The target is a leucine-rich repeat domain-containing protein, and the sequence here may be only one domain of it. Leucine-rich repeats are short motifs that typically stack into a curved, elongated fold.

Target sequence: MKNLLVLIVGCLMVNQTYAQWTAVTDPNFEAFLEANGMGDGIPNNGQVLTANIENVTVLDLPSSAEVSDLTGIEDFSALEFLDFSANNVASVDLSQNTALHFTS

The binder is an antibody Fv, a heavy and a light variable domain.

Starting heavy and light chains: VH: EVQLVQSGAEVKKPGESLNISCKASGYYFDVRYFAWVRQLPGKGLEWMGIIYLEDSETRYSPSFQGQVTISADKSISTAYLQWRSLKASDSAVYYCARFLFRISLFYLWGRGTLVTVSS VL: QSVLTQPPSVSGAPGQRVTISCAGSSSDLGEDTEVYWYQQLPGTAPKLLIYGNDIRRSGVPDRFSGSKSGTSASLAITGLQAEDEADYYCQSRGDSPNNLAVFGTGTKVTVL

A model of the two together, with the target as the first chain:
Amino acid sequence: MKNLLVLIVGCLMVNQTYAQWTAVTDPNFEAFLEANGMGDGIPNNGQVLTANIENVTVLDLPSSAEVSDLTGIEDFSALEFLDFSANNVASVDLSQNTALHFTS
Amino acid sequence: EVQLVQSGAEVKKPGESLNISCKASGYYFDVRYFAWVRQLPGKGLEWMGIIYLEDSETRYSPSFQGQVTISADKSISTAYLQWRSLKASDSAVYYCARFLFRISLFYLWGRGTLVTVSS
Amino acid sequence: QSVLTQPPSVSGAPGQRVTISCAGSSSDLGEDTEVYWYQQLPGTAPKLLIYGNDIRRSGVPDRFSGSKSGTSASLAITGLQAEDEADYYCQSRGDSPNNLAVFGTGTKVTVL
Repeated sequence: MKNLLVLIVGCLMVNQTYAQWTAVTDPNFEAFLEANGMGDGIPNNGQVLTANIENVTVLDLPSSAEVSDLTGIEDFSALEFLDFSANNVASVDLSQNTALHFTS
Repeated sequence: EVQLVQSGAEVKKPGESLNISCKASGYYFDVRYFAWVRQLPGKGLEWMGIIYLEDSETRYSPSFQGQVTISADKSISTAYLQWRSLKASDSAVYYCARFLFRISLFYLWGRGTLVTVSS
Repeated sequence: QSVLTQPPSVSGAPGQRVTISCAGSSSDLGEDTEVYWYQQLPGTAPKLLIYGNDIRRSGVPDRFSGSKSGTSASLAITGLQAEDEADYYCQSRGDSPNNLAVFGTGTKVTVL
């Protein structure tokens, strides 16, 4: 009983201290976001802070980013402009990007 | 928030050199293009050139080719506009802007740098 | 550098509607070319208002609207307010590497 209560309290405290995060499965996409102030400051951990991307309105990916998978883009809720034409992205789900007006 | 911070106003004489700067500060998310735009007193806007920050590749408007030098230092997210020898006709406000090359959109502007060239 | 033609000035009383025309050649403002609009308040930098002919930038009031037909575009301001007194520039993408952007001549809006 006492040990179970401590574990429950520990889980709640951990949950209360975590910010919202966005999974980013392509390490090249994560590296681009980290290099441009949109990451969580921890390279190559498969995630970025949602707070650092949710107000981004323009995302213009250079060919040097070498992005193949835009998973995580769904949390760019303010995105108006997206250009990934210089990259090798086969498919992308933009159904959550309701502010988007230009995609290439 | 993303801002373009331009260097301060300049008062110069003809024949002097000048280097003005534009720094992207705060949160930013693309490194592709800065543009320079001139506004002569009482006149409209004229694009001067663009620079790709990543590799410093530049493209000039024909009217400005050979008249100015555009350069960048990506390590500090800064673009530069440089004159070797100023003329009185260079008196203007010079804006930097973030530029979406594919659609030619100037989506974020600096406050401008006033350059006054007079004897 | 080529330019798009705008009237030098337009005026209206508070609450009225004003329109600003923007016209160009087919090479500067063709049927497939989009028009953008910038507001320049006195003593300040230009600010993007409208892109893609008729899409308001985030934070721009809905009293600003854009339209385009052929080689001609228009910006409308309804419910005119004193704070709308500014210079307005249209802009298109040019059709060549030497003509990436074509700005309009600018229109001063005066609120009476």

Residues are numbered sequentially along each chain, so antibody positions do not follow a standard scheme. The structures and every stated effect on binding come from computational prediction, not from a laboratory test.

The site combines a greasy surface with acidic groups. Target V58, F81 and F102 lie on strands, with D60 and D83 on strands nearby and E80 in a loop. Beside them are the loop residues G37, M38, L61 and P62 and the helical residues N36 and N52. In the starting model, heavy CDR-H3 covers the greasy strands, heavy CDR-H1 reaches the loops and helices, and the light chain touches E80 and H101. Heavy R32 pairs with target D60 and D83.

## Heavy L105→D

This CDR-H3 substitution is computed to be unfavorable, so the baseline stays as it is. Heavy L105 rests against target F81 in the starting model. The aspartate that replaces it has no reliably modelled position, so its new surroundings cannot be read. A likely reason for the predicted loss is that a small, charged side chain is a poor substitute for leucine beside an aromatic ring.

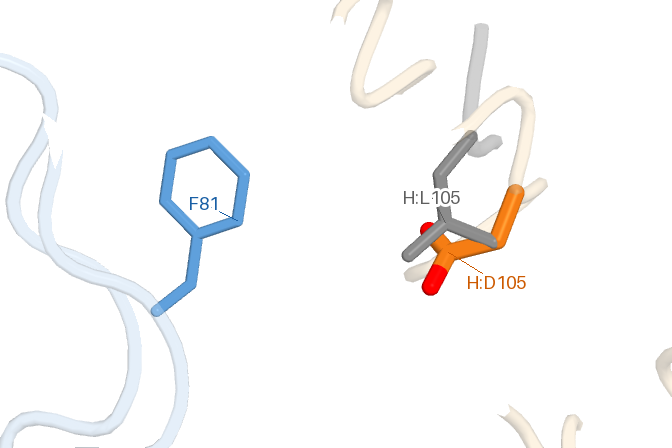
Close-up of heavy L105→D with target F81; the old side chain is gray, the new one orange and the target residue blue. Throughout, dashed lines are the polar contacts of just the one model drawn; some don't hold up in repeat predictions, and the text doesn't count them.

## Heavy Y107→W

With tryptophan at this CDR-H3 position, the design is predicted to bind better, and it becomes the baseline. Heavy Y107 touches target V58; W107 covers V58 and also reaches E80. Tryptophan's larger aromatic surface plausibly helps. The whole pose shifts too, so the substitution's local contacts are not the only change: heavy Y28 now meets G37 and heavy R98 meets V58, while heavy R32 loses its salt bridge with D60 and light R57 loses its own with E80.

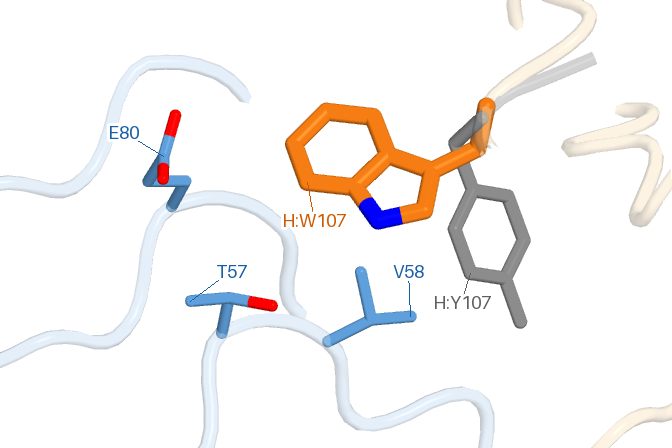
Close-up of heavy Y107→W with target T57, V58 and E80.

## Heavy Y28→S

Predicted affinity falls with this CDR-H1 substitution, and the baseline is kept. Heavy Y28 lies across target G37, M38 and N52, whereas S28 holds no lasting contact with the target. The simplest inference is lost surface: serine is too small to cover what the tyrosine ring covers in this pose.

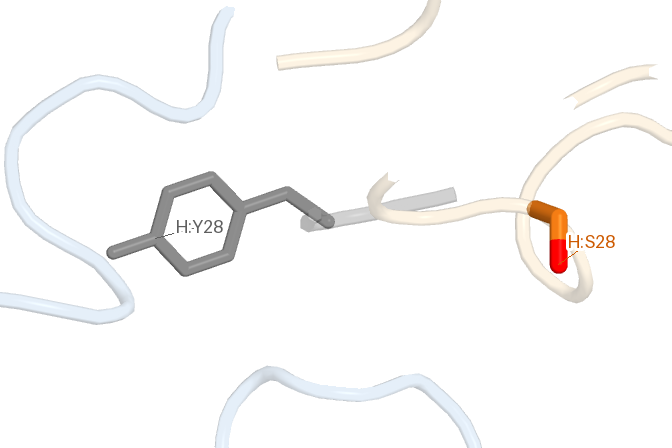
Close-up of heavy Y28→S, with the old binder laid onto the new pose; no target residue is close enough to be drawn.

## Heavy L100→F

This CDR-H3 substitution brings a large predicted loss, and the baseline does not change. Heavy L100 sits against target V58 and F81, in the greasy part of the site. Phenylalanine is also greasy, so hydrophobicity alone does not account for the result. Its greater bulk may not fit here, but the model gives F100 no dependable placement, so no specific clash can be named.

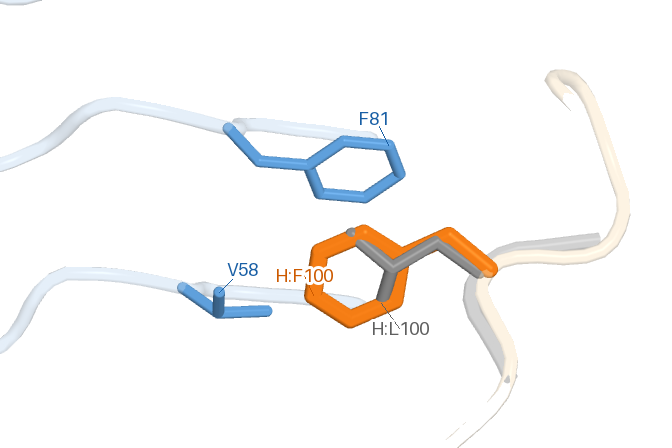
Close-up of heavy L100→F, with the variant laid onto the earlier design's pose, and target V58 and F81.

## Heavy F29→S

Serine at this CDR-H1 position leaves predicted affinity about level, and the baseline is retained. Heavy F29 only grazes target N36, so there is little side-chain contact to lose. In the new model, the backbone of S29 hydrogen-bonds with the backbone of N36. Nearby, heavy Y28 exchanges its contact with G37 for a hydrogen bond to the N52 backbone, and heavy D30 loses its hydrogen bond to the D60 backbone. These mixed changes are consistent with little net effect.

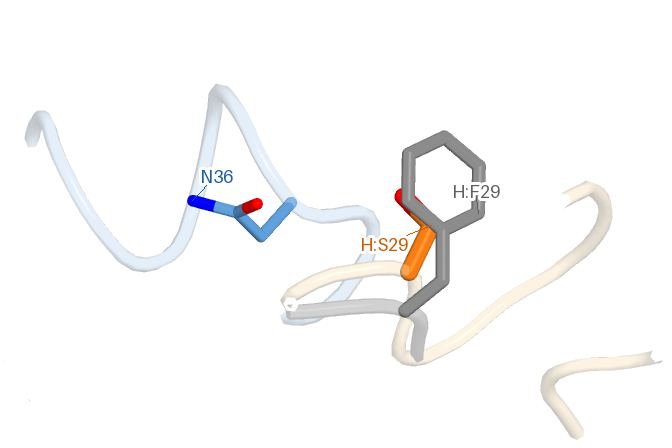
Close-up of heavy F29→S with target N36.

## Heavy E54→T

The design is predicted to bind worse with threonine at this CDR-H2 position, so the baseline stands. Heavy E54 hydrogen-bonds to target S64; T54 makes no lasting contact. Threonine is polar but shorter and uncharged, which may leave it unable to replace the glutamate. Heavy Y28 also loses its contact with G37, so the change is not purely local.

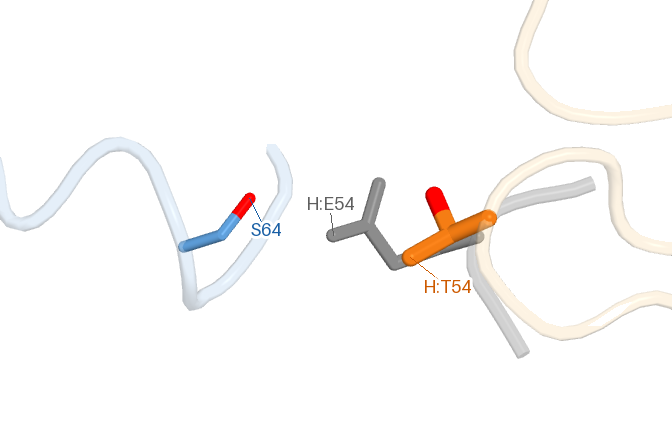
Close-up of heavy E54→T with target S64.

## Light P97→D

This CDR-L3 substitution is computed to be neutral, and the baseline carries on. Neither light P97 nor D97 has a lasting contact with the target. That absence fits the flat result: even a new negative charge appears to matter little at this position.

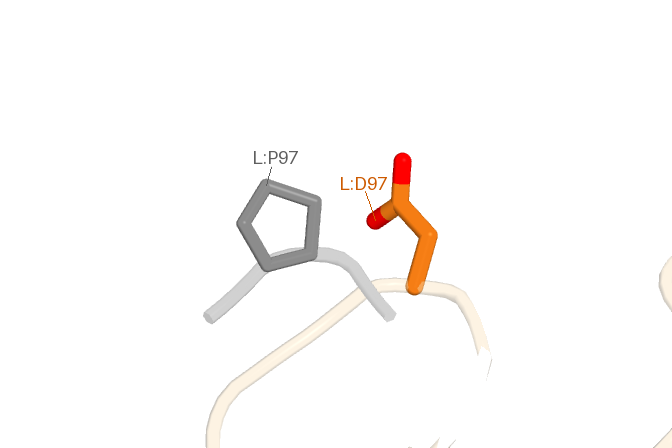
Close-up of light P97→D; no target residue is close enough to be drawn.

## Heavy F29→L

Leucine here gives no clear predicted gain or loss, and the baseline is unchanged. As before, heavy F29 merely brushes target N36, and L29 forms a backbone-to-backbone hydrogen bond with it. Heavy Y28 again leaves G37 and hydrogen-bonds to the N52 backbone. Serine and leucine differ greatly in greasiness yet score alike, which suggests that the side chain at 29 has little influence in this setting.

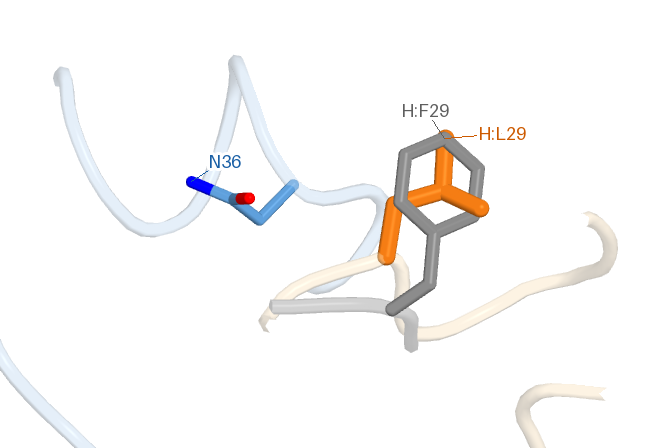
Close-up of heavy F29→L with target N36.

## Heavy Y28→S + heavy D30→N + light N98→D

Together, these three substitutions are predicted to bind about as well as the baseline, which is not replaced. Heavy S28 grazes target N36 where Y28 covered G37, M38 and N52. Heavy N30 still meets F32, adds L59, and hydrogen-bonds to the backbones of V58 and D60; its own backbone hydrogen-bonds to N36. Heavy Y27 gains contacts with N36, M38 and V56. Light residue 98 touches nothing steadily either way. The new CDR-H1 contacts may offset the lost tyrosine surface, but the three effects cannot be separated.

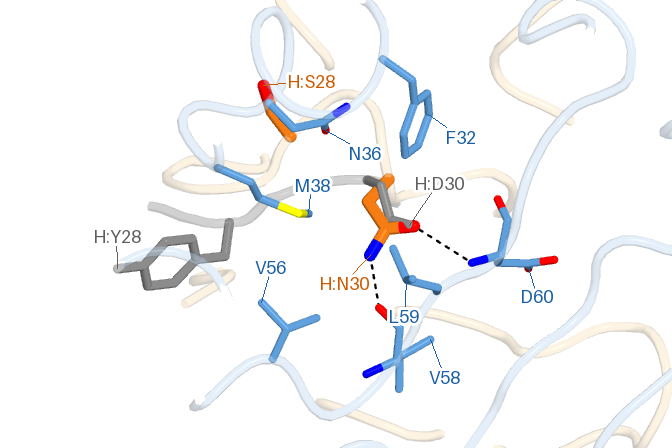
Close-up of heavy Y28→S and D30→N with target F32, N36, M38, V56, V58, L59 and D60.

## Heavy Y52→R

Arginine at this CDR-H2 position is computed to be favorable, and the design becomes the new baseline. Heavy Y52 scarcely meets target P62, and R52 has no lasting contact of its own. The visible gains are at heavy R32, which regains its salt bridge with D60, hydrogen-bonds to the L61 backbone and rests on L61. Against that, heavy D30 loses its hydrogen bond to the D60 backbone and heavy E54 loses its bond to S64. An added positive charge may suit an acidic site, but the contacts do not establish this.

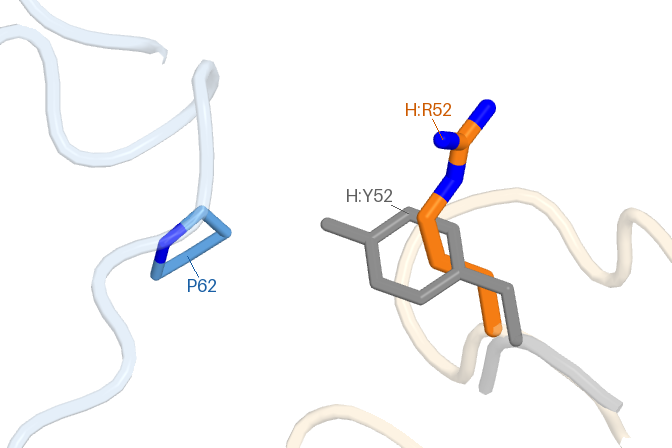
Close-up of heavy Y52→R with target P62.

## Heavy W107→Y

Restoring tyrosine at this position causes a large predicted loss, so the baseline keeps its tryptophan. Heavy W107 covers target V58 and E80; Y107 holds V58 alone. Heavy L100 gains contact with D60, and heavy L105 and light Y51 gain contact with F81, yet these do not make up the difference. With the earlier exchange at 107, this supports the inference that the larger aromatic side chain suits the site.

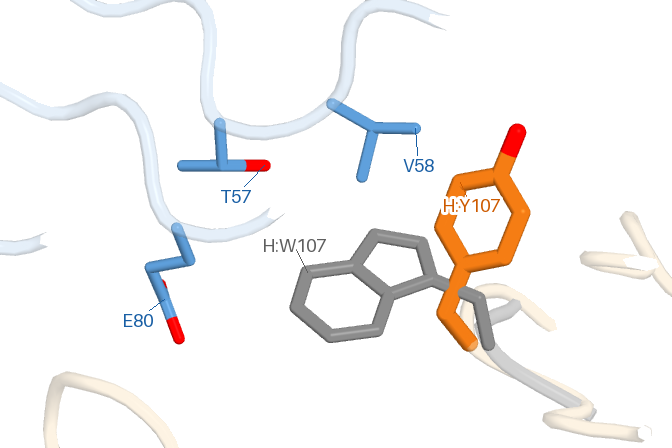
Close-up of heavy W107→Y with target T57, V58 and E80.

## Heavy F29→I + heavy R102→E + light Y51→D

The combination is computed to be unfavorable, and the baseline holds. Heavy R102 pairs with target D83, hydrogen-bonds to S85 and S104, and lies against F102; E102 instead puts a negative charge near D83. Light Y51 hydrogen-bonds to E80 and touches H101, while D51 brings another negative charge close to E80. Heavy I29 keeps the backbone bond with N36. Like-charge repulsion at the two acidic spots is a reasonable explanation, though the share of each substitution is unknown.

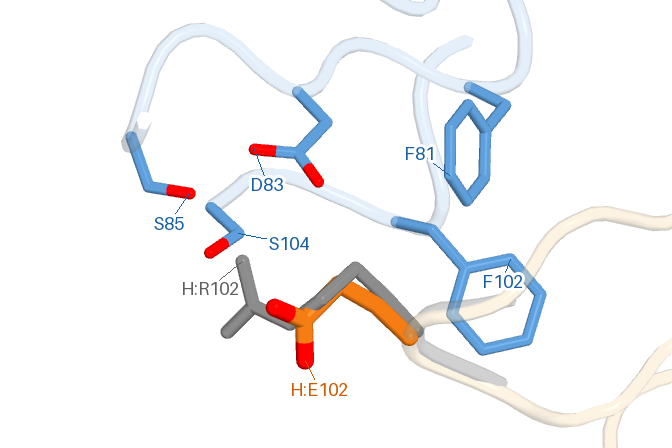
Close-up of heavy R102→E with target F81, D83, S85, F102 and S104.

## Heavy Y28→S + heavy F29→S + heavy R102→K

Predicted affinity rises with this trio, which becomes the baseline. Heavy K102 preserves the salt bridge with target D83, the hydrogen bonds to S85 and S104, and the contact with F102. Heavy S28 gives up N52 and V56 but keeps M38 and gains a backbone-to-backbone hydrogen bond with N36; S29 retains its own. Heavy E54 also hydrogen-bonds to the S63 backbone. Keeping a positive charge at 102 fits its acidic neighbor, but the contacts do not show which substitution brings the gain.

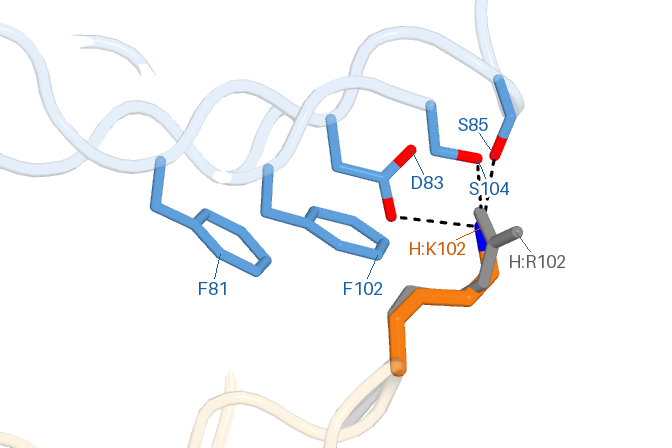
Close-up of heavy R102→K with target F81, D83, S85, F102 and S104.

## Heavy S28→T

Threonine in place of serine makes no appreciable predicted difference, and the baseline remains. Heavy S28 touches target M38 and shares a backbone hydrogen bond with N36. T28 keeps the M38 contact but loses that bond. Threonine is similar to serine, with one extra methyl group, so a small net effect is unsurprising.

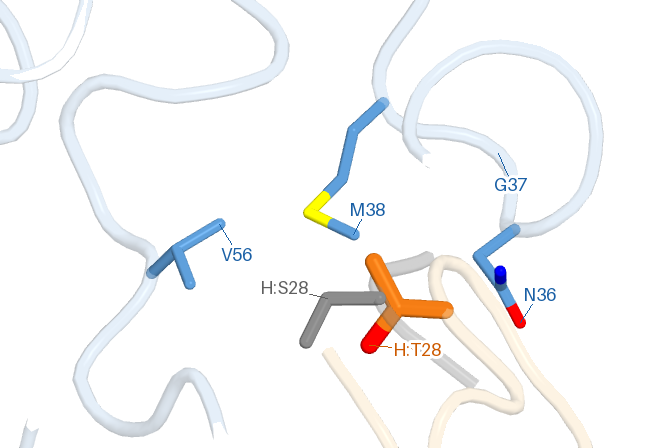
Close-up of heavy S28→T with target N36, G37, M38 and V56.

## Heavy E54→W

Tryptophan at this CDR-H2 position is predicted to bind far worse, and the baseline is left in place. Heavy E54 rests on target P62 and hydrogen-bonds to the S63 backbone; W54 loses both and lies against S64. Heavy R32 gains a salt bridge with D83, which does not rescue the prediction. A bulky, largely greasy side chain seems a poor replacement for a compact acid in this polar spot.

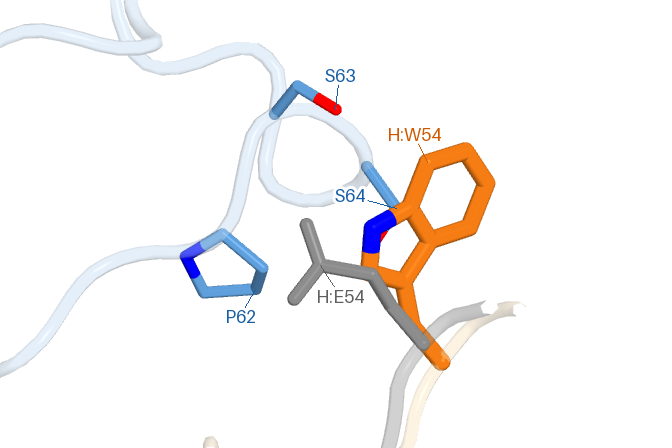
Close-up of heavy E54→W with target P62, S63 and S64.

## The final design

The best design is the one carrying heavy Y28→S, F29→S, Y52→R, R102→K and Y107→W. It is predicted to bind far better than the starting design.

Final heavy and light chains: VH: EVQLVQSGAEVKKPGESLNISCKASGYSSDVRYFAWVRQLPGKGLEWMGIIRLEDSETRYSPSFQGQVTISADKSISTAYLQWRSLKASDSAVYYCARFLFKISLFWLWGRGTLVTVSS VL: QSVLTQPPSVSGAPGQRVTISCAGSSSDLGEDTEVYWYQQLPGTAPKLLIYGNDIRRSGVPDRFSGSKSGTSASLAITGLQAEDEADYYCQSRGDSPNNLAVFGTGTKVTVL

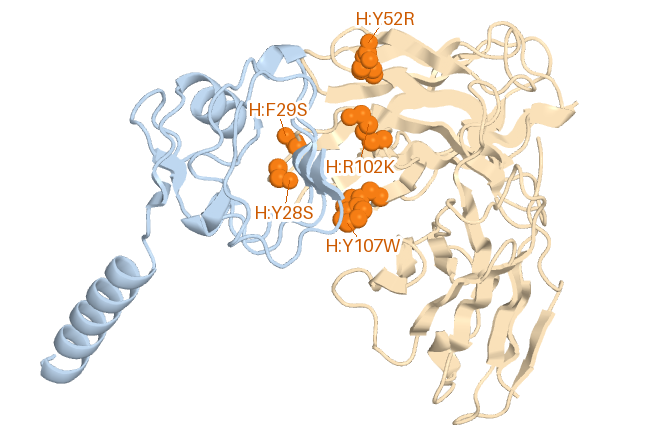
The whole final complex, with the target pale blue, the binder pale orange and the side chains that differ from the start shown as orange spheres.

## What this target wants from a binder

The predictions favor a heavy-chain CDR-H3 that is greasy in the middle and positively charged beside D83. Tryptophan at heavy 107, over target V58 and E80, has the clearest support, since exchanges in both directions agree. Leucine suits heavy 100, against V58 and F81, and phenylalanine should be avoided there. At heavy 105, leucine is favored over aspartate. Heavy 102 accepts arginine or lysine facing D83; glutamate is a poor prospect, although it was tried only alongside other changes.

In CDR-H2, glutamate at heavy 54 is worth keeping for its polar contacts around S63 and S64: threonine and tryptophan both lower predicted affinity. Arginine at heavy 52 is favored over tyrosine, for reasons the contacts leave open.

CDR-H1 depends more on context. Tyrosine at heavy 28 outperforms serine when exchanged alone in an earlier baseline, yet serine appears in the final design, where threonine does equally well. Heavy 29 tolerates phenylalanine, serine or leucine. Heavy R32, which pairs with D60, looks valuable but was never varied.

On the light chain, Y51 contacts E80 and H101, and an acid there is best avoided, with the caution that it was tested only in combination. Light 97 lies away from the contacts and offers little leverage. Overall, the predictions favor greasy side chains of the right size over V58 and F81, positive charge near D60 and D83, and no added negative charge beside D83 or E80.